Mutations in a minibinder directed at a bacterial antitoxin

The starting design was a helical minibinder of 82 residues that laid its first helix across a largely helical face of the target, the antitoxin component (TIGR02293 family) of a Pseudomonadota toxin-antitoxin system. All structures and binding outcomes described here were predicted by computation, and none came from an experiment.

Target sequence: MSEVHTGKLSSVERVQLTRVIMSILDSWGMTAKQQVDLLNLPPKTPSRALRRYREDTPFPQTNEVDERLEHIVGIVDALRTTYPHNPAMGALWMKQRNKQFQDRSPLRVMVDEGLDGMMRIRAHLDCAYDWFNDSRTGASGK

Starting binder sequence: SYRRVFLLGLIIMLEMQVNPPRNEEEAYEMFERSFADFMRLRRRHGLFPEREEDEFYDELRREFRRFLPPYRRRRRRRRRRR

Predicted structure:
Amino acid sequence: MSEVHTGKLSSVERVQLTRVIMSILDSWGMTAKQQVDLLNLPPKTPSRALRRYREDTPFPQTNEVDERLEHIVGIVDALRTTYPHNPAMGALWMKQRNKQFQDRSPLRVMVDEGLDGMMRIRAHLDCAYDWFNDSRTGASGK
Amino acid sequence: SYRRVFLLGLIIMLEMQVNPPRNEEEAYEMFERSFADFMRLRRRHGLFPEREEDEFYDELRREFRRFLPPYRRRRRRRRRRR
């Protein structure tokens, strides 16, 4: 379960979250189409709507979008935990092709596979975290 | 309340992943700008009780500290790290 329940945000809070989510996706080098797909926005979402999300407009308040937002937040938090001293390595990891994903980047996996892809990436990061912190239980937990 | 403090701290943490501060001083400068932006937006929408701003700032600053990487020199005896 995500630690953030986006469905209960005030409109001001939702705008603030929307803006920072767009900044994250931009920092990952995503195209407009990839952003629309990852966020589960309507397929014909125009580029000007994406600009408004960077400024003053909240994402549509639907269960479909909110699920994507919660997973994006979870992935960023997992990257923060995995690369606590070098956030640039987390962003790089998201963009680079990886043999464990059939030469796709983690971003590509998430765009291609939607929620299932996001869960795969999150599970992978939790597994890597557990390996680095062997003083914790070996079971996936996070 | 606690939920709102947690959410705003989380938003600042997400922003730090996009624009990583180089040191603790830059991290707290980013916090100050983000807090000022939050308060400005909330005042525009009439959402903030004036008399609680200092308490809210202190709580948010404490939550924000929990997201910071260890910039300090000396190790602390913590169960988690170091």
């Amino acid at each position: 379960m995500s630690e953030v329940h986006t469905g209960k945000l005030s409109s001001v809070e939702r705008v603030q979250l929307t803006r920072v989510i767009m900044s994250i996706l931009d920092s990952w080098g995503m195209t407009a189409k990839q952003q629309v797909d990852l966020l589960n926005l309507p397929p014909k979402t125009p580029s000007r709507a994406l600009r408004r999300y960077r400024e003053d407009t909240p994402f549509p308040q639907t269960n479909e979008v909110d699920e994507r937002l919660e997973h994006i937040v979870g992935i960023v938090d997992a990257l923060r935990t995995t690369y606590p001293h070098n956030p640039a390595m987390g962003a790089l990891w998201m963009k680079q092709r990886n043999k464990q994903f059939q030469d796709r980047s983690p971003l590509r996996v998430m765009v291609d596979e939607g929620l299932d892809g996001m869960m795969r990436i999150r599970a992978h990061l939790d597994c890597a975290y557990d390996w680095f912190n062997d003083s914790r239980t070996g079971a996936s937990g996070k | 309340s606690y939920r709102r403090v947690f959410l705003l701290g989380l938003i600042i943490m997400l922003e730090m992943q996009v624009n990583p501060p180089r040191n603790e001083e830059e991290a707290y400068e980013m916090f100050e700008r983000s807090f000022a932006d939050f308060m400005r937006l909330r005042r525009r929408h009439g959402l903030f009780p004036e008399r609680e701003e200092d308490e809210f700032y202190d709580e948010l600053r404490r939550e924000f500290r929990r997201f910071l990487p260890p910039y300090r020199r000396r190790r602390r005896r913590r169960r988690r790290r170091r």

On the binder's first helix, Leu14 sat among target Val20, Ile24, Val73 and Val76, flanked by binder Leu10, Ile11 and Val18. Binder Met13 and Gln17 lay against target Arg80, and binder Arg4 formed a salt bridge with target Glu13. The second helix and the following loop covered target Val12 and Gln16.

In round 1, with Val18→Leu, Phe38→Tyr and Phe67→Gln, predicted binding came out far weaker than for the starting design. Val18 had rested on target Ser23 and Ile24 and Phe38 on target Gln16, while Phe67 had grazed target Arg80. The variant could not be placed reliably, so crowding by the longer leucine was only one possible cause.

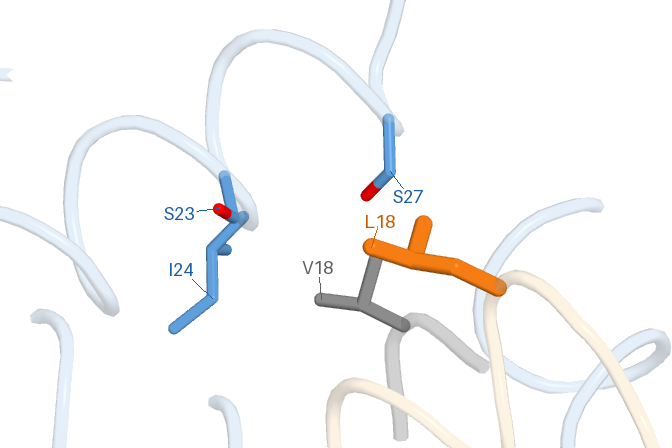
Val18→Leu near target Ser23, Ile24 and Ser27, with the old side chain gray, the new one orange and target residues blue. Each close-up shows one of several predicted models, with close polar atoms joined by dashes; only those that persist from model to model count as bonds in the text.

In round 2, with Leu7→Met, Met13→Glu and Leu14→Asn installed, the design was predicted to be a far inferior binder. Leu7 had contacted target Leu9 and Glu13, but no dependable pose emerged for the variant. Asparagine would put a polar amide in the hydrophobic patch, and glutamate a like charge beside target Asp77, either of which could have been costly.

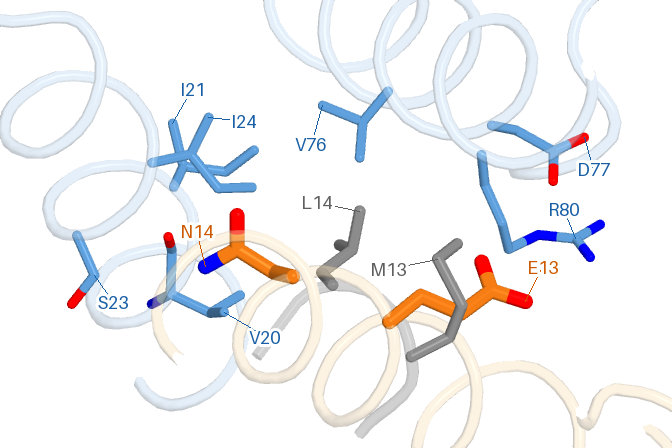
Leu14→Asn and Met13→Glu, overlaid on the earlier pose, with target Val20, Ile24, Val76, Asp77 and Arg80.

In round 3, the combination of Arg3→Leu, Arg4→Lys and Arg42→Ala was computed to reduce affinity sharply. Besides the Arg4 salt bridge, Arg3 had brushed target Lys8 and Arg42 target Glu13. Reduced positive charge around that glutamate may have mattered, although the new pose was too uncertain to tell.

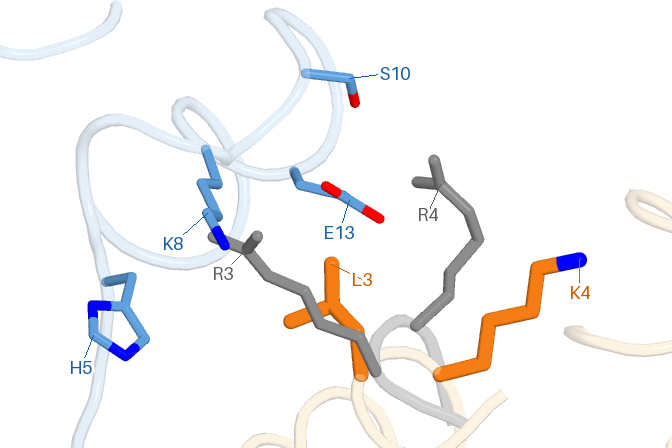
Arg4→Lys and Arg3→Leu near target Lys8, Ser10 and Glu13.

In round 4, with Arg4→Ile, Met13→Ile and Leu14→Val, modelled binding came out about equal to that of the starting design, which was retained. Ile4 lost the salt bridge, Ile13 kept only target Arg80, and the shorter Val14 reached only target Val20 and Ile24. The pose shifted, and new contacts may have compensated, including binder Arg3 with target Glu13 and binder Phe6 with target Val73.

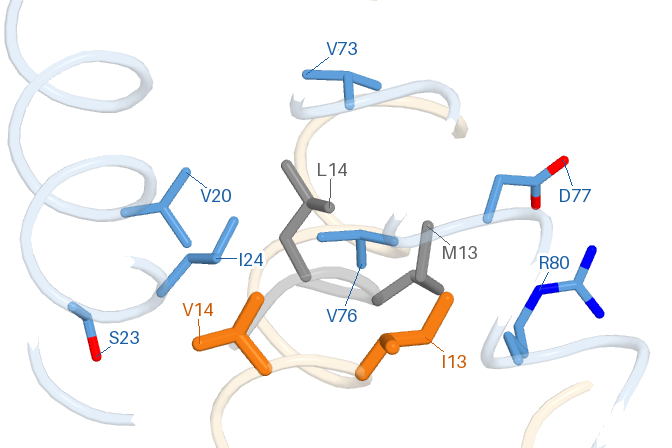
Leu14→Val and Met13→Ile with target Val20, Ile24, Val73, Val76 and Arg80.

In round 5, Leu14→Phe gave a binder predicted to be inferior. Leucine had fitted between the target's aliphatic side chains, whereas the variant found no convincing placement. This single mutation suggested that the site accommodated a bulky, rigid ring poorly.

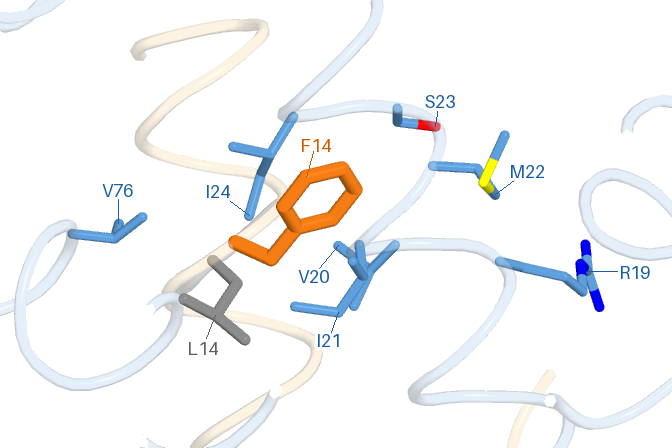
Leu14→Phe, overlaid on the earlier pose, with target Val20, Ile24 and Val76.

In round 6, Phe6→Arg with Phe38→Met was computed to enhance affinity, and both were carried forward. Phe6 had made no lasting contact, but Arg6 donated a hydrogen bond to target Ser2. Met38 only skimmed target Gln16, where the ring had packed, while binder Glu15 gained contact with target Val20 and binder Leu41 with target Val12. Neither mutation could be credited alone.

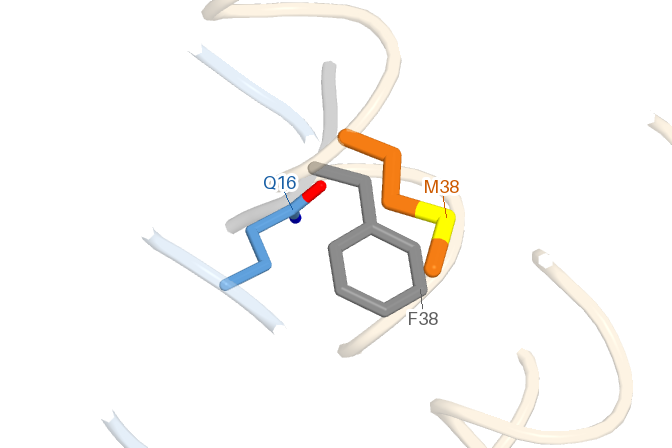
Phe38→Met beside target Gln16.

In round 7, with Leu14→Pro, Pro20→Arg and Arg42→Tyr, predicted binding was far weaker than for the best design so far. Pro20 had lain against target Pro87, and Arg42 had by then paired with target Glu13. No reliable pose remained. Proline at position 14 probably both disturbed the helix and underfilled the hydrophobic patch, though its effect was not isolated.

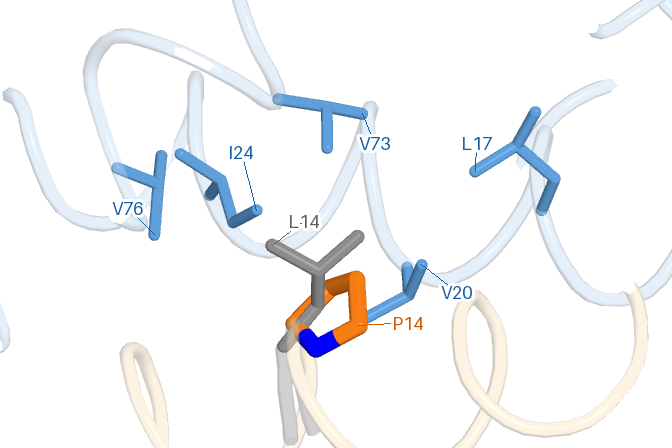
Leu14→Pro, overlaid on the earlier pose, with target Val20, Ile24, Val73 and Val76.

In round 8, with Arg4→Pro, Arg42→Phe and His45→Leu installed, the binder was expected to be inferior. Both arginines' salt bridges to target Glu13 vanished, Phe42 settled on target Val12, and Leu45 left that valine to graze target Asp56. In the shifted pose, binder Arg44 paired with target Asp56, but binder Leu14 lost target Ile24. The losses apparently outweighed the gains.

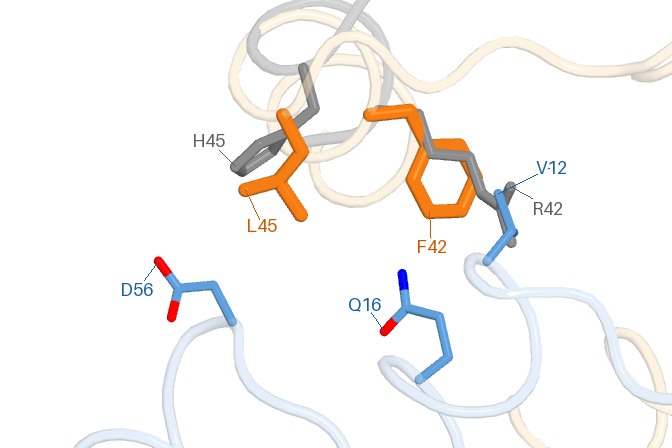
Arg42→Phe and His45→Leu with target Val12, Gln16 and Asp56, the previous binder overlaid on the new pose.

In round 9, the set Gln17→Asp, His45→Phe and Pro70→Val greatly reduced computed affinity. Gln17 had contacted target Val76 and Arg80, His45 target Val12, and Pro70 target His85. A short, charged aspartate may have suited the first site poorly, but without a trustworthy pose the cause stayed open.

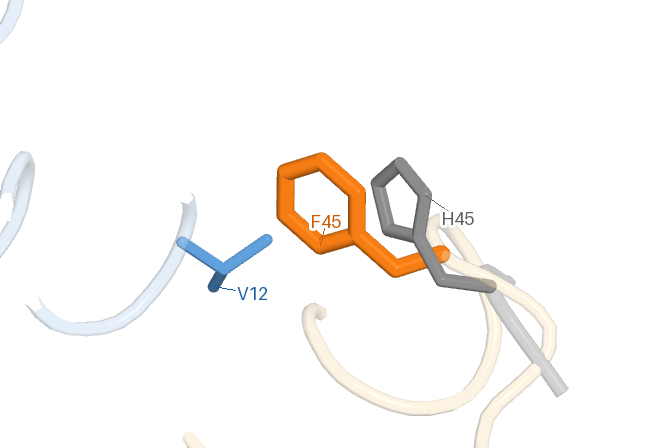
His45→Phe, overlaid on the earlier pose, beside target Val12.

In round 10, with Leu47→Glu, predicted binding came out far stronger, and the mutation was kept. In the preceding best design this loop leucine had no stable contact. Glu47 lay against target Val12 and hydrogen-bonded to its backbone and to target Ser10. A carboxylate suits the exposed backbone amides at the start of a helix, which plausibly explained the gain. Contacts also changed elsewhere, as binder Tyr2 reached target Val4 and Asp77 and binder Leu14 lost target Val20 and Ile24.

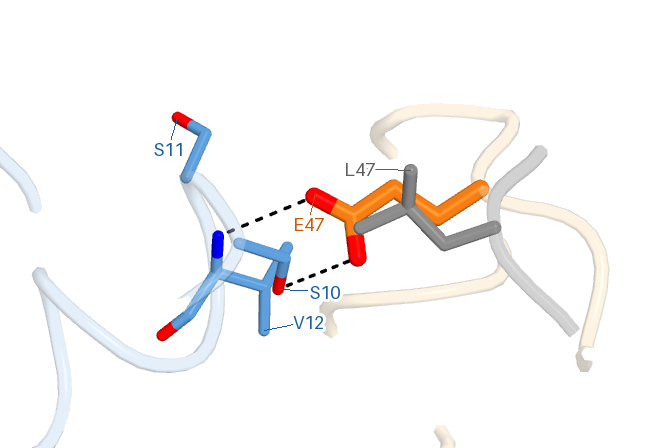
Leu47→Glu with target Ser10, Ser11 and Val12, the previous binder overlaid on the new pose.

In round 11, Leu10→His and Leu41→Gly yielded a binder predicted to be far inferior. His10 contacted target Val73 instead of Asp77, and Gly41, lacking a side chain, scarcely reached target Val12. Binder Tyr2 also lost its new contacts. Reduced packing and glycine's low helix propensity may both have contributed.

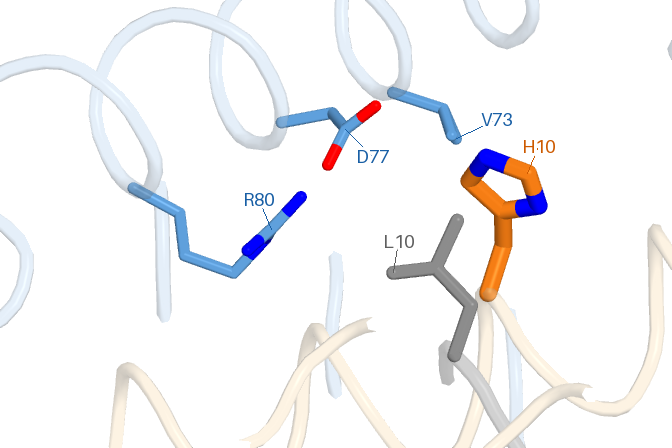
Leu10→His near target Val73, Asp77 and Arg80.

In round 12, Leu7→Val, Gln17→Met and Arg42→Phe together enhanced modelled affinity and were carried forward. Val7 kept target Leu9 and exchanged target Val4 for Glu13. Met17 spanned target Val76 and Arg80, where glutamine had been touching only the arginine, consistent with a better nonpolar fit. Phe42 stayed on target Val12 but gave up the salt bridge to target Glu13, which binder Arg3 now engaged along with the backbone of target Lys8. The individual contributions were not separated.

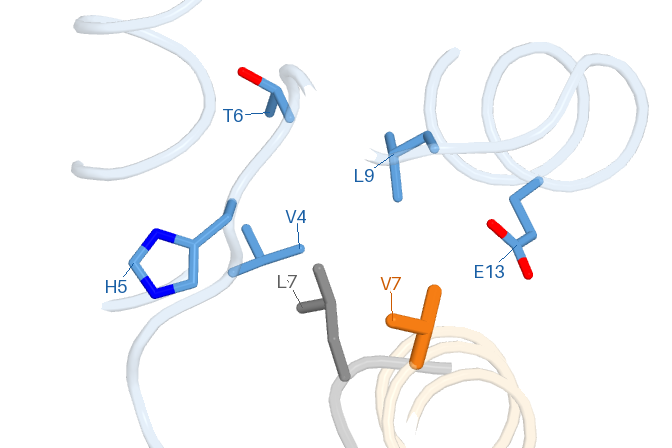
Leu7→Val near target Val4, Leu9 and Glu13.

In round 13, with Leu41→Gly and Arg78→Gly, computed binding was weaker than for the best design so far. Leu41 had covered target Val12 and Gln16, whereas glycine merely brushed the valine. Binder position 78 made no steady contact in either form, so loss of the leucine was the likelier cause.

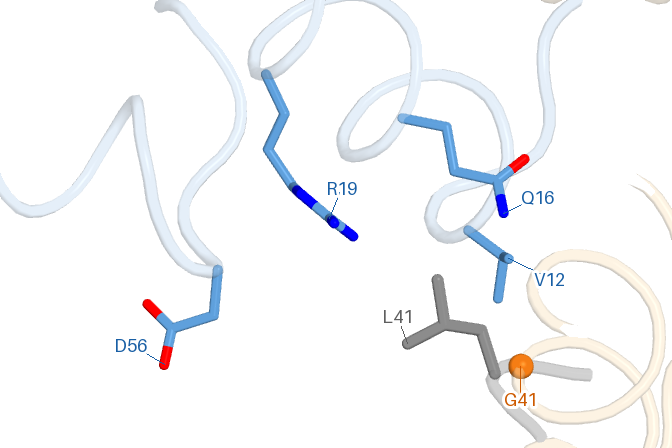
Leu41→Gly near target Val12, Gln16 and Arg19.

In round 14, with Glu15→Lys installed, the binder was predicted to be about equivalent, and the mutation was not kept. Lysine preserved the contact with target Val20 and added a hydrogen bond to target Gln16. Tolerance of the reversal suggested that charge mattered little here.

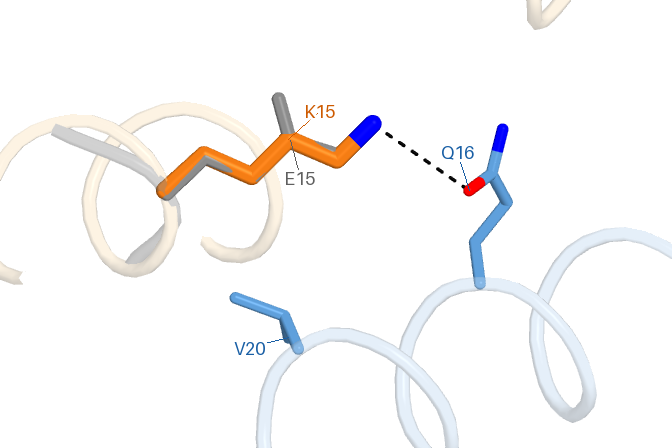
Glu15→Lys beside target Gln16 and Val20.

In round 15, Met13→Leu was computed to reduce affinity. Methionine had stretched along target Asp77 and Arg80, but leucine hardly reached the arginine. Binder Leu14 also lost target Val20 and Ile24, and binder Phe67 lost target Arg80. Methionine's reach seemed useful in this pose, although isoleucine had been tolerated in the shifted pose of round 4.

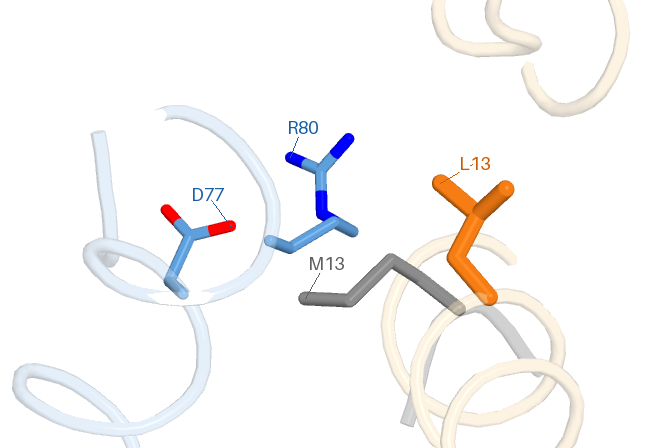
Met13→Leu beside target Asp77 and Arg80.

In round 16, with Leu41→Asp, Glu47→Thr and Phe67→Lys, predicted binding came out about equal, and the best design so far was retained. Thr47 lost the hydrogen bonds to target Ser10 and Ser11. Asp41 traded packing for a hydrogen bond to target Gln16 and a salt bridge with target Arg19, while Lys67 stayed on target Arg80 and added a backbone hydrogen bond. These polar gains may have offset the loss.

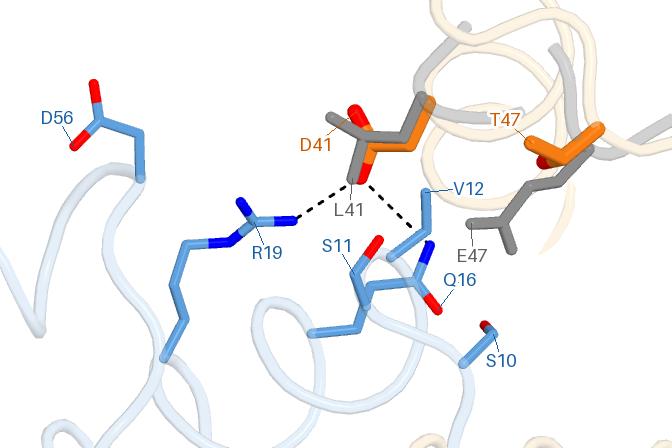
Leu41→Asp and Glu47→Thr with target Ser10, Ser11, Val12, Gln16 and Arg19.

The best design overall came from round 12 and carried Phe6→Arg, Leu7→Val, Gln17→Met, Phe38→Met, Arg42→Phe and Leu47→Glu. Its interface was modelled with confidence, and its predicted binding was far stronger than at the start.

Final binder sequence: SYRRVRVLGLIIMLEMMVNPPRNEEEAYEMFERSFADMMRLFRRHGEFPEREEDEFYDELRREFRRFLPPYRRRRRRRRRRR

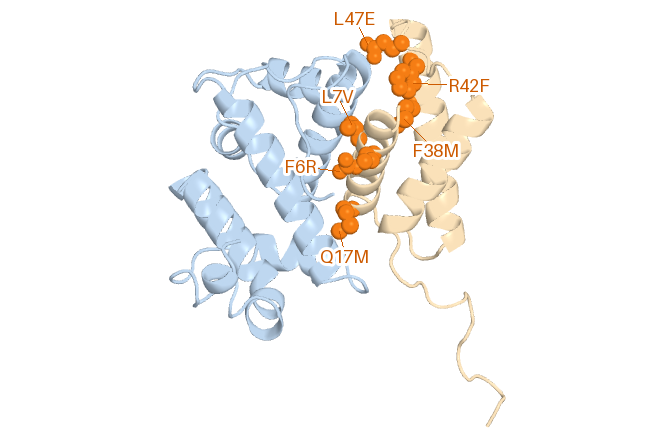
The final complex, with the target pale blue, the binder pale orange and side chains that differ from the start as orange spheres.

The predictions favored a binder whose first helix offered aliphatic side chains at positions 11, 14 and 18, with Leu14 centred on target Val20, Ile24, Val73 and Val76. The preferred design laid flexible methionines at 13 and 17 along target Arg80, paired arginines at 3 and 4 with target Glu13, and covered target Val12 with positions 41, 42 and 45. The clearest single gain was glutamate at binder position 47, hydrogen-bonding at the start of the target helix near Ser10. The predictions disfavored phenylalanine at 14 and leucine at 13. On the less direct evidence of combined mutations, they also disfavored asparagine or proline at 14, glycine at 41, and removal of several arginines around target Glu13 at once.